Scientist: The starting design is a 92-residue minibinder against a cyclase from Chloroflexota.

Target sequence: MPYVLTQFSVKNFSQWKVVFDEFVPIRRHYSSKGARAFCVSNNPESVVVLTEFEDLERAIEMYASKDFKDAIQRAGVIGAPVVTLLKEVDRLSA

Starting binder sequence: SSAAEELRALLKRTSKMDAPARVKAIREFFDRNDSDEVKEVFAAYILRLRVKNAEKSGKPVTIDFSYIFYMIENKDRLLDAFQRVLEAEASN

A model of the two together, with the target as the first chain:
Amino acid sequence: MPYVLTQFSVKNFSQWKVVFDEFVPIRRHYSSKGARAFCVSNNPESVVVLTEFEDLERAIEMYASKDFKDAIQRAGVIGAPVVTLLKEVDRLSA
Amino acid sequence: SSAAEELRALLKRTSKMDAPARVKAIREFFDRNDSDEVKEVFAAYILRLRVKNAEKSGKPVTIDFSYIFYMIENKDRLLDAFQRVLEAEASN
């Protein structure tokens, strides 16, 4: 199952978080099964998101969409987010 | 839309053409169609090719969103990005 890791900085964490939460229906439309959001422990403006998708092609369509571009701008994302495509190789409870 | 479906079909049927001929065919489509929807379809196709090229070369698959936003602004930027990804494909 494809996962996408996104790493970026934001002007304001609360501003970004509102947009991230509002984007749930759009992520779902593009086959997302869910997302986990993190920040660097001592820097809440340094954000990492791990998003699970059923369909990598649908995920790519989301990242090329106007909805996504508008959301990134509204969210106050700074600079060029880095997106890394991941394959889950294991999941252990400890 | 029918324009987005036409573009998808055009991209598929031109996939075996040499790059200059393919770029010309796609440019002619964009002379007739310049909607946000067809630009998004084309951008997604270009990104899929970048992913495929990175996987073939064993490189990490990374995407720079500032480049996506730059290239989707207009058809000329999209066509330039397409030519570059085709050139990268040929060098593999």
């Amino acid at each position: 199952m494809p996962y996408v890791l996104t790493q970026f900085s934001v002007k304001n964490f609360s501003q970004w978080k509102v947009v991230f939460d509002e984007f749930v229906p759009i992520r779902r439309h593009y086959s997302s099964k869910g997302a986990r959001a993190f920040c660097v422990s001592n820097n809440p403006e340094s954000v990492v998101v791990l998003t699970e998708f059923e369909d990598l092609e649908r995920a790519i369509e989301m990242y090329a969409s106007k909805d996504f571009k508008d959301a990134i701008q509204r969210a106050g994302v700074i600079g060029a987010p880095v997106v890394t495509l991941l394959k889950e190789v294991d999941r252990l409870s400890a | 839309s029918s324009a987005a479906e036409e573009l998808r079909a055009l991209l598929k049927r031109t996939s075996k053409m040499d790059a200059p001929a393919r770029v010309k065919a796609i440019r002619e489509f964009f002379d007739r169609n310049d909607s946000d929807e067809v630009k998004e379809v084309f951008a997604a196709y270009i990104l899929r090719l970048r992913v495929k090229n990175a996987e073939k070369s064993g490189k990490p698959v990374t995407i720079d969103f500032s480049y996506i936003f730059y290239m989707i602004e207009n058809k000329d930027r999209l066509l330039d990005a397409f030519q570059r990804v085709l050139e990268a494909e040929a060098s593999n």

How does it sit?

Colleague: The structures and binding effects here are all computed predictions, not experimental findings. The binder's third helix lies against the target's helical stretch from Glu57 to Lys66. Its fourth helix presents Phe65 and Phe69 to a largely hydrophobic patch around target Phe68, and its short strand pairs with the target's strand at Val83. Each trial modifies the best design so far, called the parent.

Scientist: The first trial combines Leu47Glu and Ile72Asp. Binder Leu47 rests on target Ile60, and binder Ile72 grazes target Ala64. Does the pair weaken the predicted interaction?

Colleague: Yes, it weakens it, and the model finds no reliable placement for the binder. Carboxylates are probably costly against these nonpolar residues, though either mutation could be responsible.

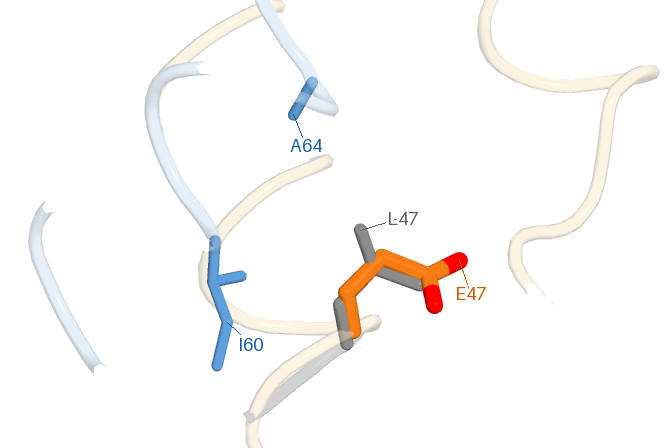
Leu47Glu near target Ile60 and Ala64, with the old side chain gray, the new one orange and target residues blue. Here and below, any dashes link polar atoms that lie close in one sampled model; the text goes by what most predictions agree on, which may be fewer bonds.

Scientist: Next is Arg48Lys, in the third helix, where the arginine leans on target Glu57 and Ile60. Is the predicted effect on affinity positive, negative, or null?

Colleague: Positive, so this becomes the parent. Lysine keeps both contacts and adds a salt bridge to target Glu61, a plausible source of the gain. Binder Phe65 also gains a backbone hydrogen bond to target Pro81, while binder Ile63 stops packing on target Val83.

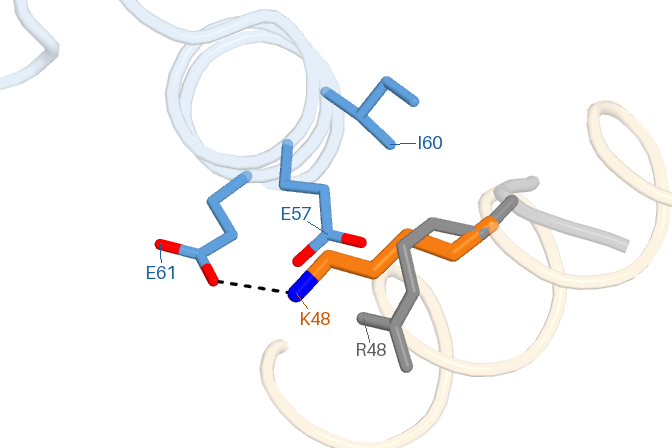
Arg48Lys with target Glu57, Ile60 and Glu61.

Scientist: Binder Val51, further along that helix, touches target Ile60 and Leu85. Predict the direction in which Val51Leu shifts affinity.

Colleague: Downward; affinity likely drops. Leucine touches the same two residues, and binder Ile63 regains target Val83, but binder Lys48 no longer packs on target Glu61. The longer side chain may fit less comfortably. Valine stays.

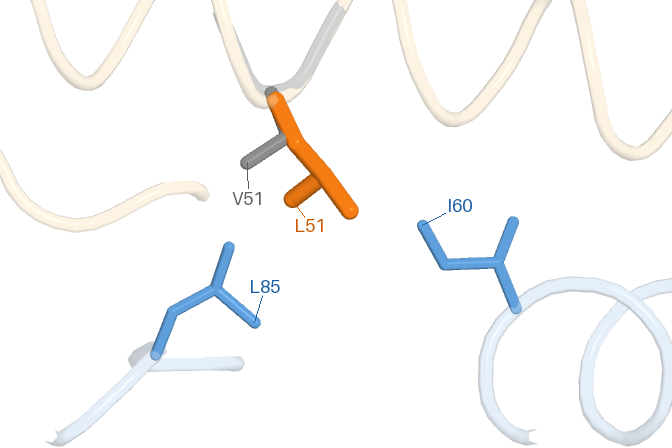
Val51Leu with target Ile60 and Leu85, the old binder laid onto the new pose.

Scientist: Binder Phe65 nestles among target Tyr63, Phe68, Pro81 and Val83. Tell me plainly whether Phe65Met helps or harms predicted binding.

Colleague: It helps, and is carried forward. Methionine keeps those contacts and the backbone bond to Pro81, and also reaches target Ala80. A flexible hydrophobic chain may follow this surface better than a rigid ring.

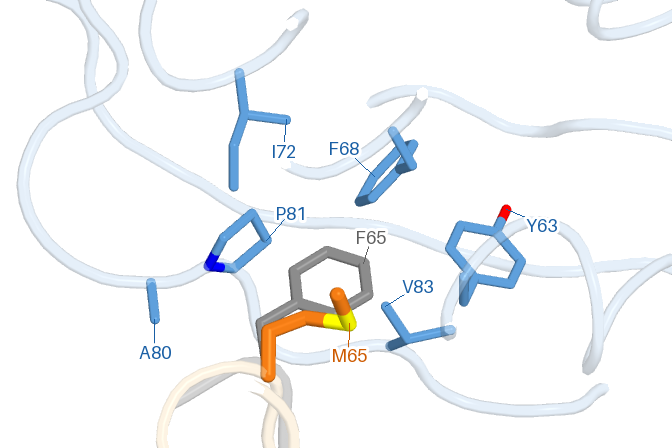
Phe65Met among target Tyr63, Phe68, Ile72, Ala80, Pro81 and Val83.

Scientist: In the binder's strand, Ile63 holds target Val83 through a backbone hydrogen bond. Is predicted binding lower or higher after Ile63Phe?

Colleague: Higher, giving a new parent. Phenylalanine keeps the bond and packs against Val83. Binder Thr62 gains a hydrogen bond to target Thr84, and binder Phe69 gains packing on target Phe68 and a backbone hydrogen bond to target Lys69. The larger side chain may seat both strand and helix better.

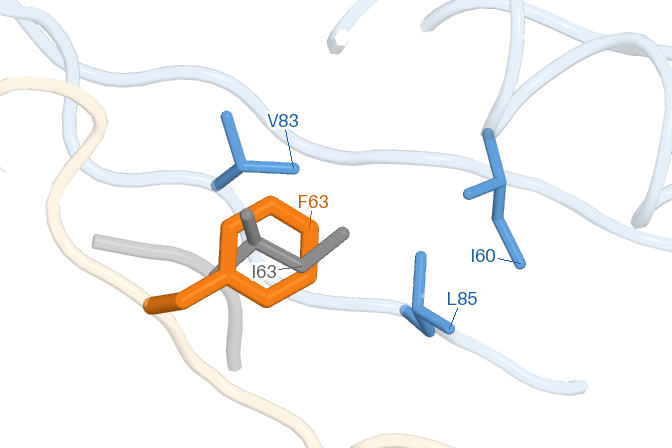
Ile63Phe with target Ile60, Val83 and Leu85.

Scientist: Binder Arg8, in the first helix, has no lasting contact with the target. Does Arg8Lys weaken the modelled interaction?

Colleague: No, it is essentially unaffected, and the parent stands. Lysine keeps the charge and likewise makes no steady contact.

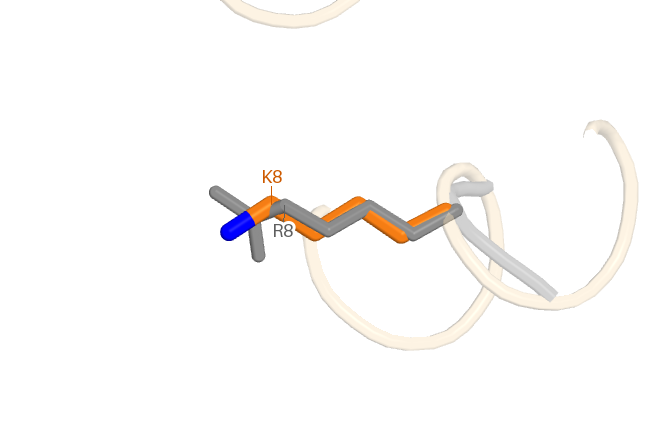
Arg8Lys, with no target residue near enough to draw.

Scientist: Met65Phe puts the ring back where binder Met65 touches target Tyr63, Phe68, Pro81 and Val83. Is the predicted effect positive, negative, or null?

Colleague: Negative, so methionine stays. The ring adds target Ile72, but the backbone bond to Pro81 disappears, as do the hydrogen bonds from binder Thr62 and Phe69 and the latter's contact with target Ala80. Phenylalanine allowed the Pro81 bond earlier, so its cost probably depends on how its neighbors fit.

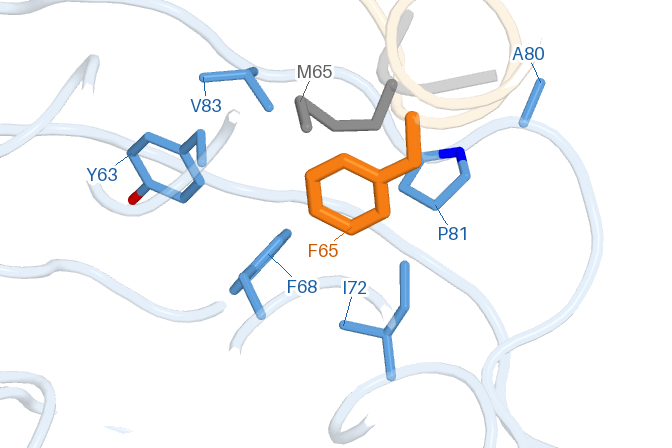
Met65Phe among target Tyr63, Phe68, Ile72, Ala80, Pro81 and Val83.

Scientist: Binder Phe30, in the second helix, has no regular partner on the target. Which way should Phe30Leu shift affinity?

Colleague: Neither way; affinity is likely unchanged, and the mutation is left behind. Leucine doesn't engage the target either, and presumably preserves enough hydrophobic character for the fold.

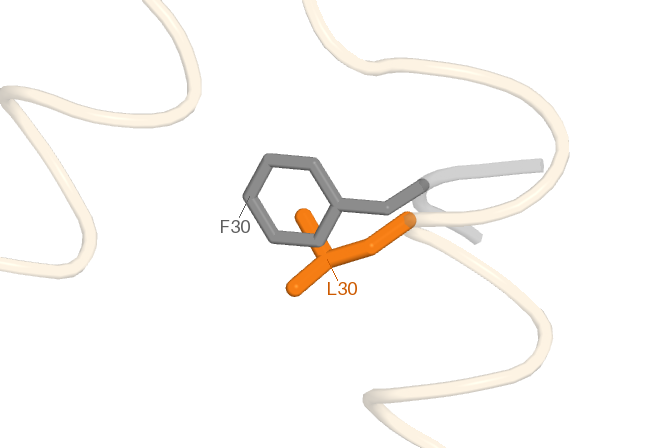
Phe30Leu, with no target residue close enough to show.

Scientist: Binder Glu40, in the third helix, lies against target Ser65 and Lys66 and hydrogen-bonds to the backbone of Lys66. Does Glu40Lys help or harm predicted binding?

Colleague: It harms it badly, and is dropped. Lysine loses Lys66, hydrogen-bonds to target Tyr30 and sits near the like charge of target Arg58. Binder Lys48 loses target Ile60 and its bridge to target Glu61, which now pairs with binder Arg8. Glutamate can accept a backbone hydrogen bond where the lysine side chain cannot, so losing that anchor probably shifts the binder.

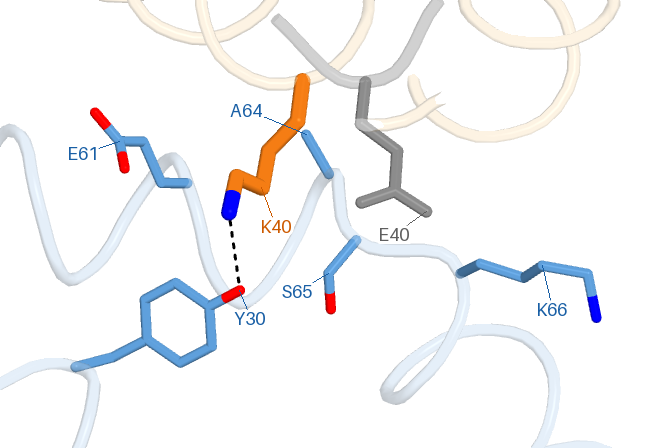
Glu40Lys with target Tyr30, Glu61, Ala64, Ser65 and Lys66.

Scientist: Binder Lys48 touches target Glu57, Ile60 and Glu61, with a salt bridge to Glu61. Is predicted binding lower or higher after Lys48Arg?

Colleague: Neither; it is essentially the same, so lysine remains. Arginine gives up Glu61 but forms a salt bridge with Glu57, which it lacked in the starting design. That suggests either residue can serve, provided it pairs with a glutamate.

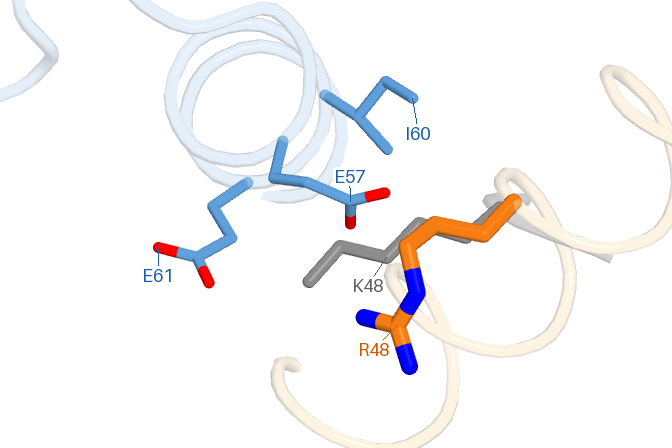
Lys48Arg with target Glu57, Ile60 and Glu61.

Scientist: Now Val51Ala comes with Ile68Leu. Binder Val51 rests on target Leu85, while binder Ile68, in the fourth helix, only brushes target Tyr63 and Ala64. Do they weaken the predicted interaction?

Colleague: Yes, and neither is kept. Leucine packs on Tyr63 and Ala64, but alanine hardly reaches Leu85. Binder Glu40 and Lys48 lose some packing, and binder Arg8 comes near target Glu61 and Arg58. Thinner cover over Leu85 may contribute, but this trial cannot separate the mutations.

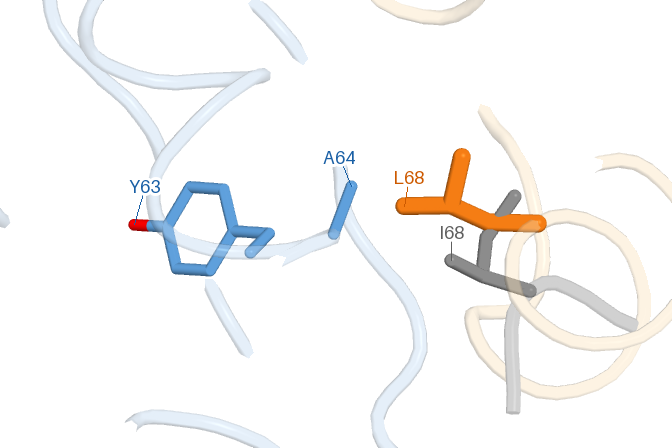
Ile68Leu with target Tyr63 and Ala64.

Scientist: Leu47Gln changes the binder leucine lying on target Ile60. Is its predicted effect positive, negative, or null?

Colleague: Negative, so leucine stays. Glutamine still touches Ile60, and binder Ile68 settles on target Ala64, but binder Phe69 loses its hydrogen bond to target Lys69. A polar amide probably suits isoleucine poorly, consistent with the earlier pair that put glutamate here.

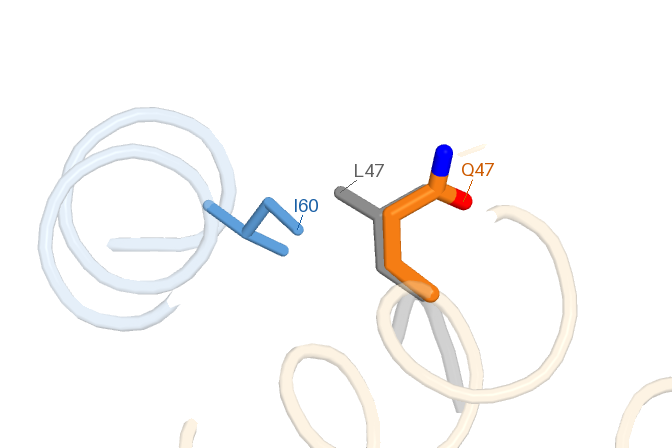
Leu47Gln against target Ile60.

Scientist: Val61Pro and Glu73Asp come together, both in binder loops. Val61 packs on target Leu85 and shares a backbone hydrogen bond with it, while Glu73 forms a salt bridge with target Lys69. Predict the direction of the shift.

Colleague: Upward; affinity likely rises, and both join the parent. The new residues keep those interactions. Binder Ile68 and Ile72 gain packing on target Ala64 and Ser65 respectively, while binder Lys48, Phe63 and Met65 lose some. Proline may stiffen the approach to the strand, its carbonyl still able to accept a hydrogen bond, but neither mutation can be credited alone.

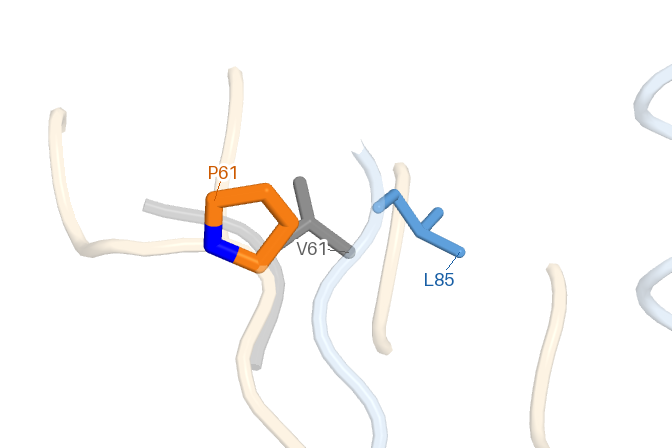
Val61Pro beside target Leu85.

Scientist: Binder Val51 still rests on target Leu85. Plainly, does Val51Ala by itself help or harm predicted binding?

Colleague: It harms it severely, leaving no trustworthy bound arrangement, and valine is retained. A methyl group is probably too small to cover Leu85. Since leucine also fared worse, the position seems to need an intermediate size.

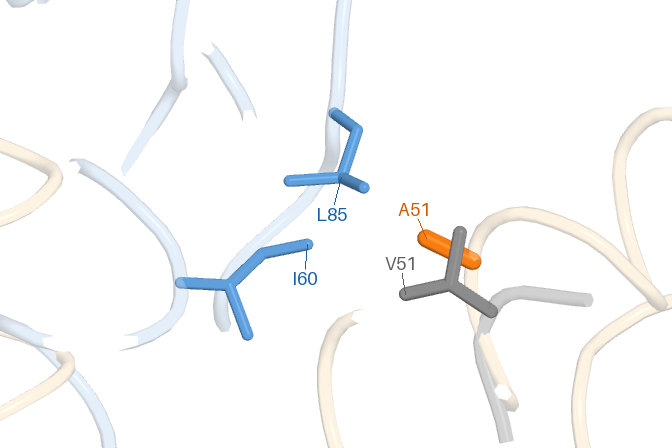
Val51Ala with target Ile60 and Leu85, the variant laid onto the earlier design's pose.

Scientist: Ser2Glu and Arg8Lys change two residues in the binder's first helix, neither in steady contact with the target. Is predicted binding lower or higher?

Colleague: Neither, and the parent stands. The replacements form no lasting contacts, so the added negative charge probably matters little there.

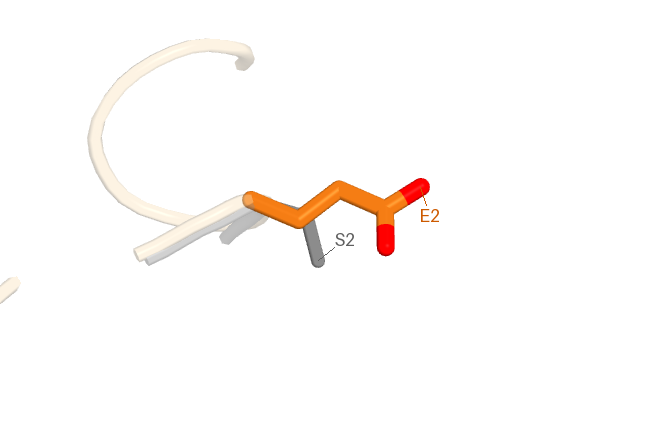
Ser2Glu, with no target residue within drawing range.

Scientist: What about Arg8Lys alone on this parent, where the arginine still has no stable target partner? Does it weaken the modelled interaction?

Colleague: No, it is again essentially unaffected, and arginine stays. Lysine finds no partner either, which likely explains the indifference.

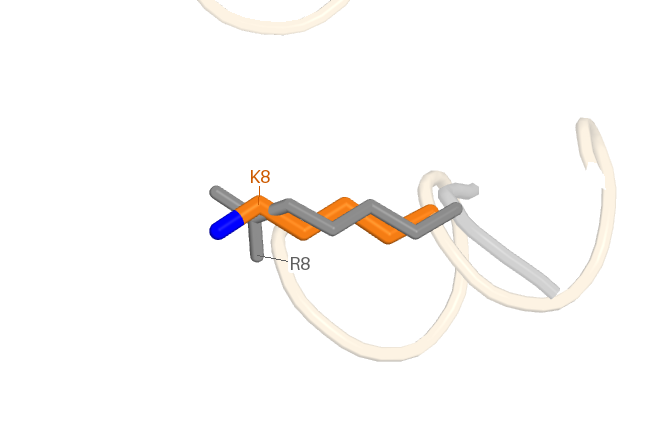
Arg8Lys, with no target residue nearby to display.

Scientist: Binder Arg50 belongs to the third helix but makes no persistent target contact. Is the predicted effect of Arg50Lys positive, negative, or null?

Colleague: Null, and it isn't adopted. Lysine also stays clear of the target, so this seems a tolerant position on an otherwise demanding helix.

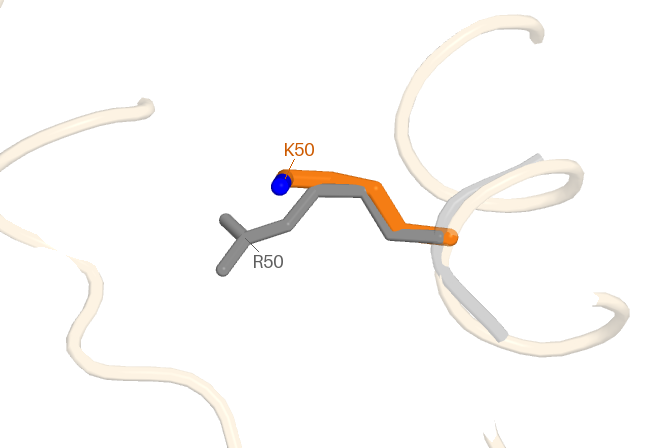
Arg50Lys, with no target residue close enough to appear.

Scientist: Which design comes out best overall?

Colleague: The one carrying Arg48Lys, Val61Pro, Ile63Phe, Phe65Met and Glu73Asp. It is predicted to bind far better than the starting design, with a confidently modelled interface.

Final binder sequence: SSAAEELRALLKRTSKMDAPARVKAIREFFDRNDSDEVKEVFAAYILKLRVKNAEKSGKPPTFDMSYIFYMIDNKDRLLDAFQRVLEAEASN

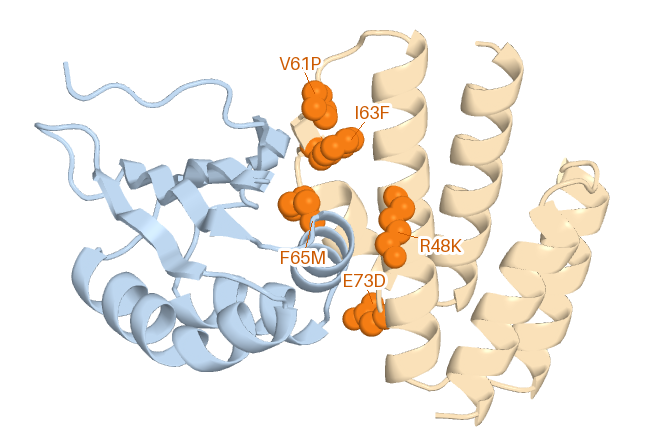
The final complex, with the target pale blue, the binder pale orange and side chains that differ from the start as orange spheres.

Scientist: So what does this target want from a binder?

Colleague: The predictions favor well-fitted hydrophobic side chains flanked by polar anchors. On the binder's third helix, that means leucine at 47 against target Ile60 and valine at 51 against target Leu85. Glutamate at 40 holds the backbone of target Lys66, and a positive residue at 48 pairs with target Glu57 or Glu61.

Binder residues 61 to 63 hydrogen-bond along target Val83 to Leu85, with phenylalanine preferred at 63. Methionine is favored at 65, against target Tyr63, Pro81 and Val83, while binder Phe69, never varied, covers target Phe68 and Ile72. Proline at 61 and aspartate at 73, the latter bridging to target Lys69, are supported only as a pair.

The predictions argue against reversing the charge at binder position 40, making 47 polar, shrinking or enlarging 51, and returning phenylalanine to 65. The mutations tried at 2, 8, 30 and 50, which lack steady target contacts, offer no predicted gain.